A leucine set among glutamates and aspartates stands out at this site on the target, a HEPN domain-containing protein. The binder is an antibody Fv. Every structure and outcome here comes from a computational model, and real binding may differ.

Target: MKIDELSLSYLKKAQVRFKALSFYKDNEAYSDVVREAQELVELLLKAVLRAIGVEVPKVHDVSRTLEKHRPLLPLALAESLDDIKKISKRLRKERELSFYGAEDFIPTEEYSLEDAELAINDAEFVLKAVQTVFKRH

Starting design: VH: EVQLVQSGAEVKKPGSSVKVSCKASGGTFSFKRFSWVRQAPGQGLEWMGGIIRTFDLTNYAQKFQGRVTITADESTSTAYMELSSLRSEDTAVYYCARREDTKKIFRESWGQGTLVTVSS VL: NFMLTQPHSVSESPGKTVTISCTRSSGDIGIYSVYWYQQRPGSAPTTVIYRDKKRPSGVPDRFSGSIDSSSNSASLTISGLKTEDEADYYCQSYNYPRYVHVFGGGTKLTVL

Structure prediction before any mutation:
Amino acid sequence: MKIDELSLSYLKKAQVRFKALSFYKDNEAYSDVVREAQELVELLLKAVLRAIGVEVPKVHDVSRTLEKHRPLLPLALAESLDDIKKISKRLRKERELSFYGAEDFIPTEEYSLEDAELAINDAEFVLKAVQTVFKRH
Amino acid sequence: EVQLVQSGAEVKKPGSSVKVSCKASGGTFSFKRFSWVRQAPGQGLEWMGGIIRTFDLTNYAQKFQGRVTITADESTSTAYMELSSLRSEDTAVYYCARREDTKKIFRESWGQGTLVTVSS
Amino acid sequence: NFMLTQPHSVSESPGKTVTISCTRSSGDIGIYSVYWYQQRPGSAPTTVIYRDKKRPSGVPDRFSGSIDSSSNSASLTISGLKTEDEADYYCQSYNYPRYVHVFGGGTKLTVL
């Protein structure tokens, strides 16, 4: 698998964004934690697709494209793919709800500490799994 | 204040199913975070599962995976827990609980408990 | 999968201080919030500590919570012990990656 500068740039950007999640949580910006975690997971999955030489689709959930190319993934990432797909789907739920209407929208003040904690752990799981791709050239 | 009122005590035979209800009243209803917790006679609290609306996520403890189903009906403000393939070890008081832990407020409400007795 | 281990029982005299430990078997206790519950016989549990050390409205300030990262444990401390504090006490935290809650085994507090 070839690693190029753009793939590494996506990973580095994701790592910085991951550190920012704890800042948002510490300031009780729980909705921002959830939103940023979703964007972070999307960025990480796009970095993997680029690293394996697959065209990045213009959709928010690229996990289906990753499944199609499972044989190209390092074993550690391939073993985590089912969990990554579940994470991608549940974090994307916020964006899909906003698309379908305001009554499904969760007001900013209704986000909980537990929502933020779960989002951070989901993002960390995906980040650690994706890092295995960039440990191998 | 949100109050949680559960359905009444039940006596069941081994191998059957039970469905316990938990109706929320008093204040703004929300299914953002709720749990089902049981307590066998003389034993500790045991988490069975719950729903997190933010992620459309229903999770179960590994011990109950495949036997428990947790659902909610927002139109009636009622949550349900159904436990199948009942055994004598399932004799317990079953609680529903709702937690609100946001920037503005912490609040946690528990139902009164429902005794389910499994005997032949 | 992890466990929260509590002493089975503790006892102390009125006016004294008691500490109930809650040790996490794996994963860092400092990552997820720890909650403490009081349960009197025949009653549902009530929350006495949330987010490691915060008290819900109506809980006396003689109840306090703490985290010790070096022993991977949480503690509930009750100072100025009163006979009405006699109850069962449970800690609770979360289980990643399945997002499940885990209770400690419970501690019976006797006030003598």

H: and L: mark the binder's heavy and light chains, and residues without a prefix belong to the target, including that leucine, L118. Numbering is sequential along each chain. The parent is the best design so far.

## Mutant 1

What does H:F55Y/H:T102N/L:R51K do to the starting design?

Prediction: Predicted binding is weaker, so the parent stays. In the parent, H:F55 rests against V34, R90, L91, D115 and L118, and H:T102 against E110 and Y111. L:R51 forms a salt bridge with E28, hydrogen-bonds to Y30 and touches L113. A hydroxyl may suit the partly nonpolar patch poorly, and lysine lacks arginine's broad hydrogen-bonding head, but the mutant cannot be placed reliably and no replacement is isolated.

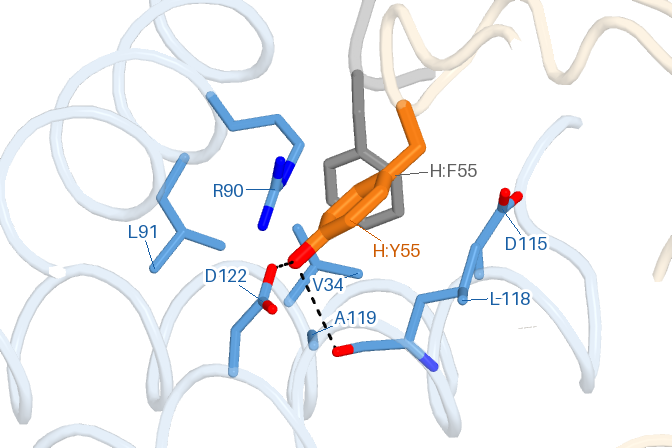
H:F55Y, with the old side chain gray, the new one orange, and target residues including V34, L91 and L118 blue. In every panel, a dashed line is a polar contact in that particular model; the description keeps to bonds found in a majority of the models.

## Mutant 2

How does H:R33H, a shorter and usually neutral side chain, fare?

Prediction: The predicted effect is positive, and this becomes the parent. In CDR-H1, the arginine's salt bridge with E114 gives way to histidine hydrogen bonds with S112 and D115, while L:Y99 loses its bond to D122. A compact ring reaching both polar partners appears to be worth more here than a flexible charge.

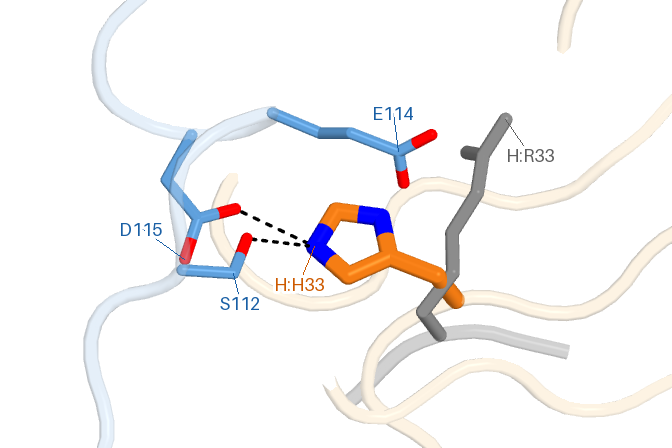
H:R33H beside S112, E114 and D115.

## Mutant 3

What about H:F34L, next door?

Prediction: Predicted binding is essentially unchanged, and the parent is kept. Neither side chain keeps a steady hold on the target, although H:H33 now leans on E114.

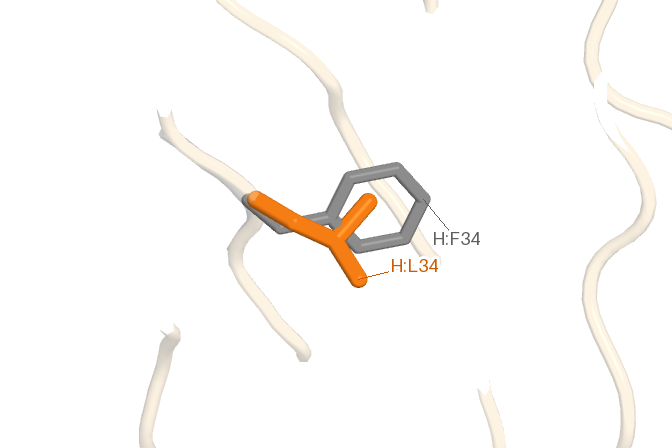
H:F34L, with no target residue near enough to draw.

## Mutant 4

How does an acidic site respond to H:I52K?

Prediction: The mutant is expected to be a weaker binder and is dropped. H:I52, in CDR-H2, only grazes D115 and L118, and the lysine version has no dependable bound structure. Perhaps a long, charged chain fits badly beside L118, even with an acid nearby.

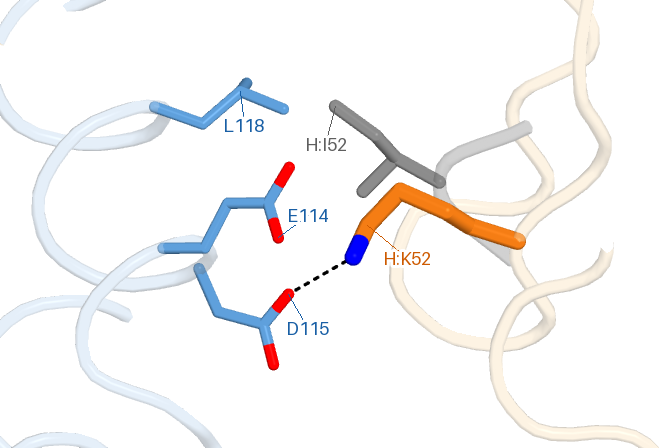
H:I52K near E114, D115 and L118.

## Mutant 5

What follows from L:S33D/L:R51S/L:Y94F, one replacement in each light-chain CDR?

Prediction: Predicted binding is much weaker, and the parent stands. The mutant's placement is uncertain, so we must reason from the old contacts. Serine cannot replace the salt bridge from L:R51 to E28, phenylalanine lacks the hydroxyl of L:Y94, which hydrogen-bonds to E117, and L:D33 would bring like charge near E117. Any of these could contribute.

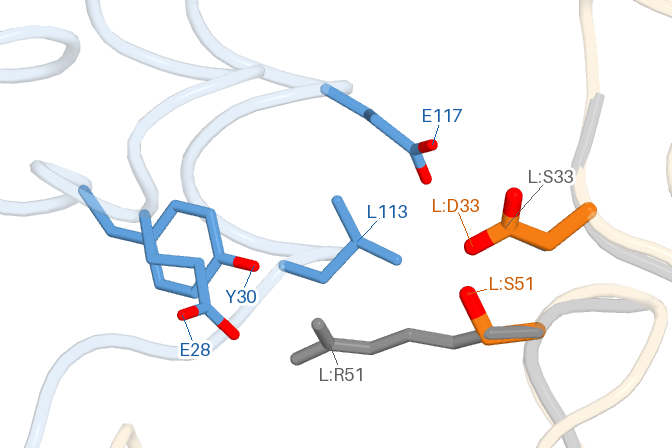
L:R51S and L:S33D laid onto the parent's pose, with E28, Y30, L113 and E117.

## Mutant 6

Does the extra carbon of L:V100I matter?

Prediction: The predicted effect is neutral, so valine stays for now. Neither residue makes lasting contact with the target from this CDR-L3 position.

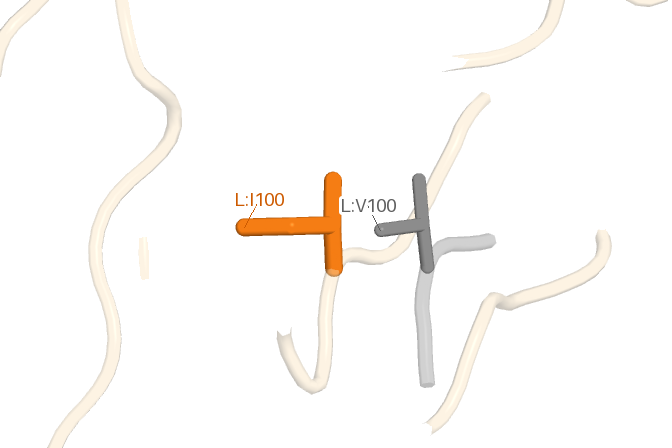
L:V100I, with no target residue in drawing range.

## Mutant 7

Where does H:T54S/H:T102Y/L:R51F lead?

Prediction: The predicted effect is strongly negative, and nothing is kept. In the parent, H:T54 lies against Y111 and hydrogen-bonds to D115, while H:T102 bonds to the backbone of E109. The replacements remove a methyl from the first, put a large ring at the second, and take away the charge pairing with E28. The model finds no convincing complex, and the causes cannot be separated.

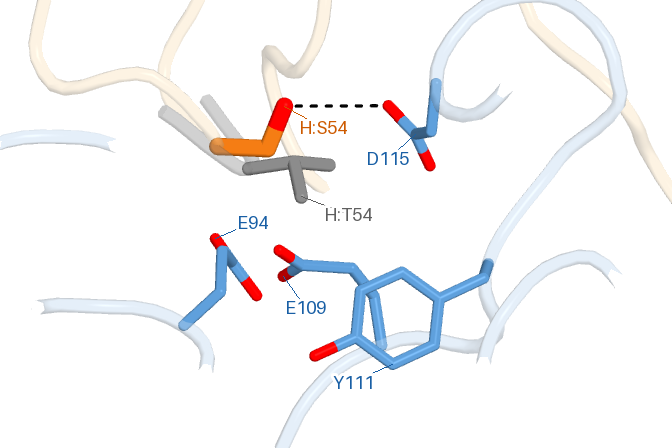
H:T54S among E94, E109, Y111 and D115.

## Mutant 8

What would you expect of H:H33V/H:T54P/H:K103H?

Prediction: This is expected to be a far weaker binder, leaving the parent in place. Valine and proline cannot supply the side-chain hydrogen bonds of H:H33 and H:T54, which share D115 as a partner. Proline also constrains the backbone, and histidine may not reach E28 as H:K103 does. These remain guesses, since the new contacts are unresolved.

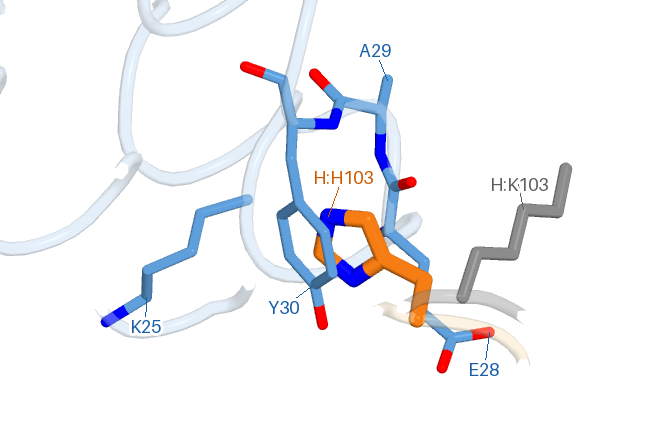
H:K103H overlaid on the parent's pose, near K25, E28, A29 and Y30.

## Mutant 9

What happens when H:S30N trades a hydroxyl for an amide?

Prediction: Predicted binding stays about level, and the parent is retained. Neither residue steadily engages the target from CDR-H1. Elsewhere, L:Y32 gains a hydrogen bond to N121, L:Y99 meets E114 and H:T102 leaves Y111, with no clear net effect.

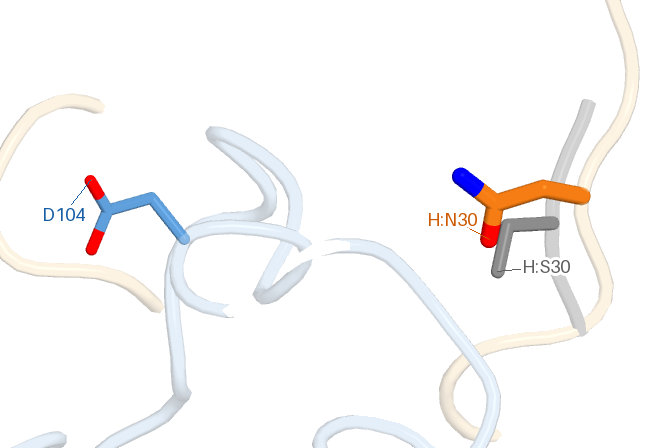
H:S30N with target residue D104.

## Mutant 10

How does L:I31S/L:N95S/L:V100I compare?

Prediction: Predicted binding is stronger, and all three are carried forward. None of the old residues has a steady contact, and the new L:S31 and L:S95 merely brush K25 and N121, respectively. Elsewhere, H:H33 settles against E114, H:I52 against L118, and L:Y32 hydrogen-bonds to N121. The benefit may be indirect. Since L:V100I alone is neutral, the serines or the combination are the likelier source.

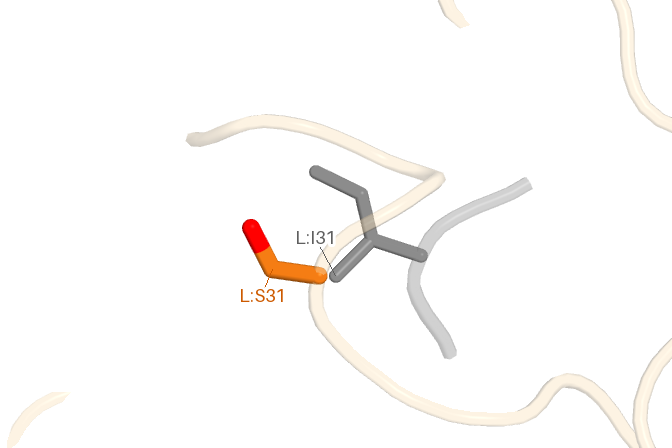
L:I31S, with no target residue close enough to show.

## Mutant 11

What does a lysine in CDR-L3, L:H101K, bring?

Prediction: The predicted effect is negative, so histidine stays. A glancing contact with E114 becomes a salt bridge, and L:K54 gains another with E28. However, H:L57 comes away from L118 and L:Y96 from E124. Charged groups must shed water to pair, so the new bridges may not repay the lost packing.

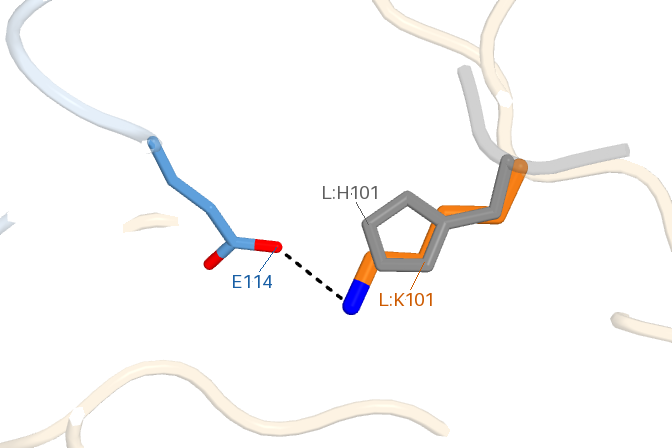
L:H101K beside E114.

## Mutant 12

What if L:Y96F removes a hydroxyl from the same loop?

Prediction: The mutant is expected to be a stronger binder and becomes the parent. Tyrosine lies against N121 and E124, whereas phenylalanine covers E117, L118 and N121. L:Y94 gains a hydrogen bond to E117 and L:Y99 one to E114, though L:S33 loses its bonds to E117 and L:P97 leaves F125. Without a hydroxyl to satisfy, the ring probably sits more easily on the leucine.

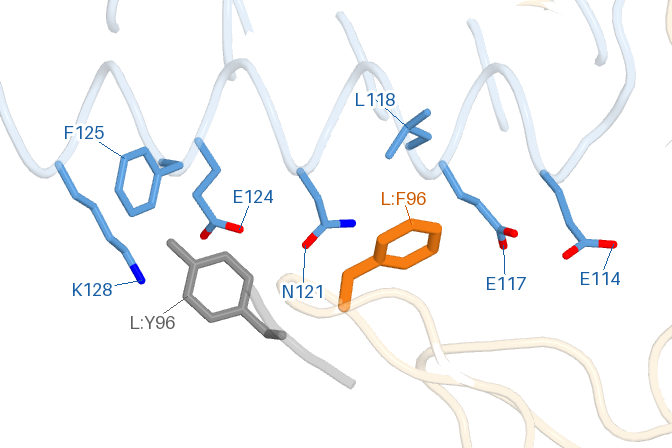
L:Y96F with neighbours including E117, L118, N121 and E124.

## Mutant 13

What comes of H:F34L/L:D28S/L:F96Y?

Prediction: Predicted binding is far weaker, and the parent holds. The restored tyrosine leaves E117 and L118, touching F125 and bonding to the backbone of N121. H:L57 also loses L118, and L:Y94 loses E117. That fits a preference for phenylalanine, but the other replacements may add to the drop despite having no steady target contacts.

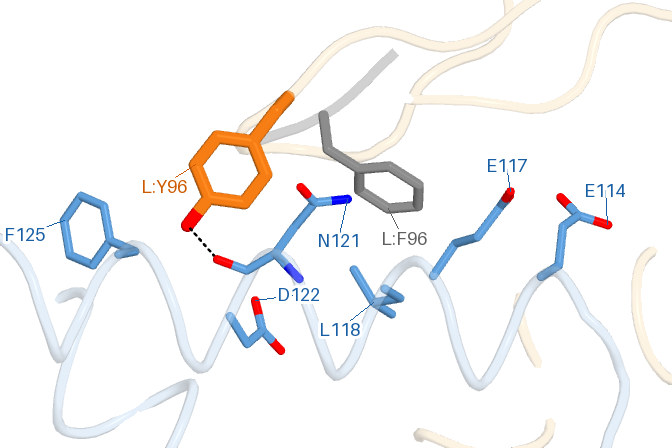
L:F96Y with neighbours including E117, L118, N121 and F125.

## Mutant 14

Which way does H:F31H/L:Y35F/L:K54D go?

Prediction: The predicted effect is positive, giving a new parent. H:H31 picks up a faint contact with E110, while the light-chain replacements give up marginal ones with E114 and E28. H:L57 now rests on R90, and L:H101 loses a hydrogen bond to E114. These shifts do not clearly explain the gain, and no single replacement can be credited.

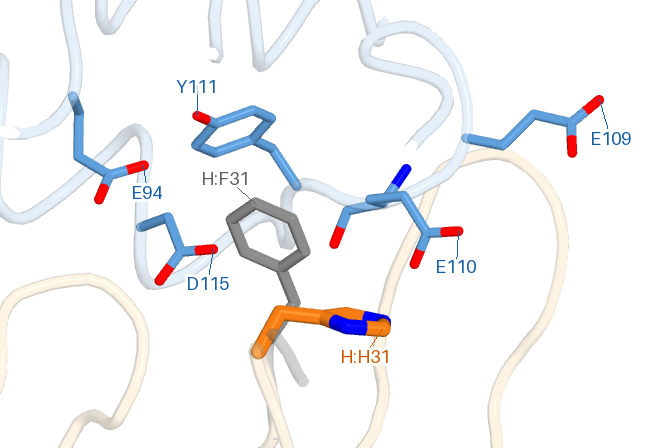
H:F31H near E94, E109, E110, Y111 and D115.

## Mutant 15

How does another hydrogen-bonding side chain, H:H33Q, perform?

Prediction: A much weaker binder is expected, so histidine remains. Glutamine keeps the bond to S112 but bonds to E114 in place of D115, and H:F55 loses touch with L91. As with the original arginine, engaging E114 seems a poor substitute for linking S112 and D115.

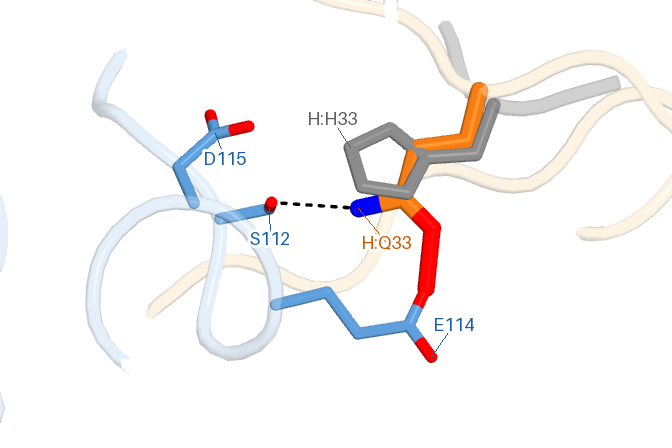
H:H33Q beside S112, E114 and D115.

## What the target wants

The best design is mutant 14, with far stronger predicted binding than the start. It carries H:F31H/H:R33H and L:I31S/L:Y35F/L:K54D/L:N95S/L:Y96F/L:V100I, and its interface is modelled with confidence.

Final design: VH: EVQLVQSGAEVKKPGSSVKVSCKASGGTFSHKHFSWVRQAPGQGLEWMGGIIRTFDLTNYAQKFQGRVTITADESTSTAYMELSSLRSEDTAVYYCARREDTKKIFRESWGQGTLVTVSS VL: NFMLTQPHSVSESPGKTVTISCTRSSGDIGSYSVFWYQQRPGSAPTTVIYRDKDRPSGVPDRFSGSIDSSSNSASLTISGLKTEDEADYYCQSYSFPRYIHVFGGGTKLTVL

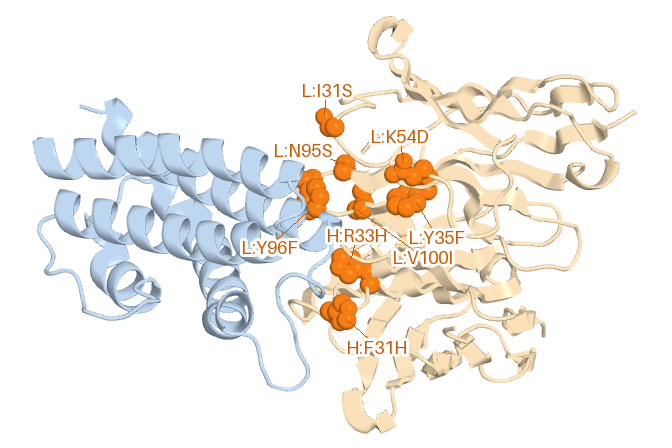
The final complex, with the target pale blue, the binder pale orange, and side chains that differ from the start as orange spheres.

The predictions most clearly favor H:H33, a compact ring bonding to both S112 and D115, and L:F96, a nonpolar ring against L118. Single replacements support both. H:F55 and H:L57 add hydrophobic cover around L118, and nearby H:I52 is preferred over lysine.

Around this patch, the modelled interface uses hydrogen bonds from H:T54 to D115, L:Y94 to E117 and L:Y99 to E114, plus a backbone bond between H:D101 and L113. Salt bridges join L:R51 to E28, H:D56 to K93, H:R99 to E114 and H:K104 to E109. Every mutant replacing L:R51, H:T54 or H:T102 is predicted to be weaker, though always alongside other replacements, so keeping the arginine and these small, branched threonines is the cautious choice.

Despite the acidic surface, the predictions argue against adding positive charge simply because an acid is near. They favor preserving the packing around L118 and the hydrogen bonds to D115 over gaining another salt bridge.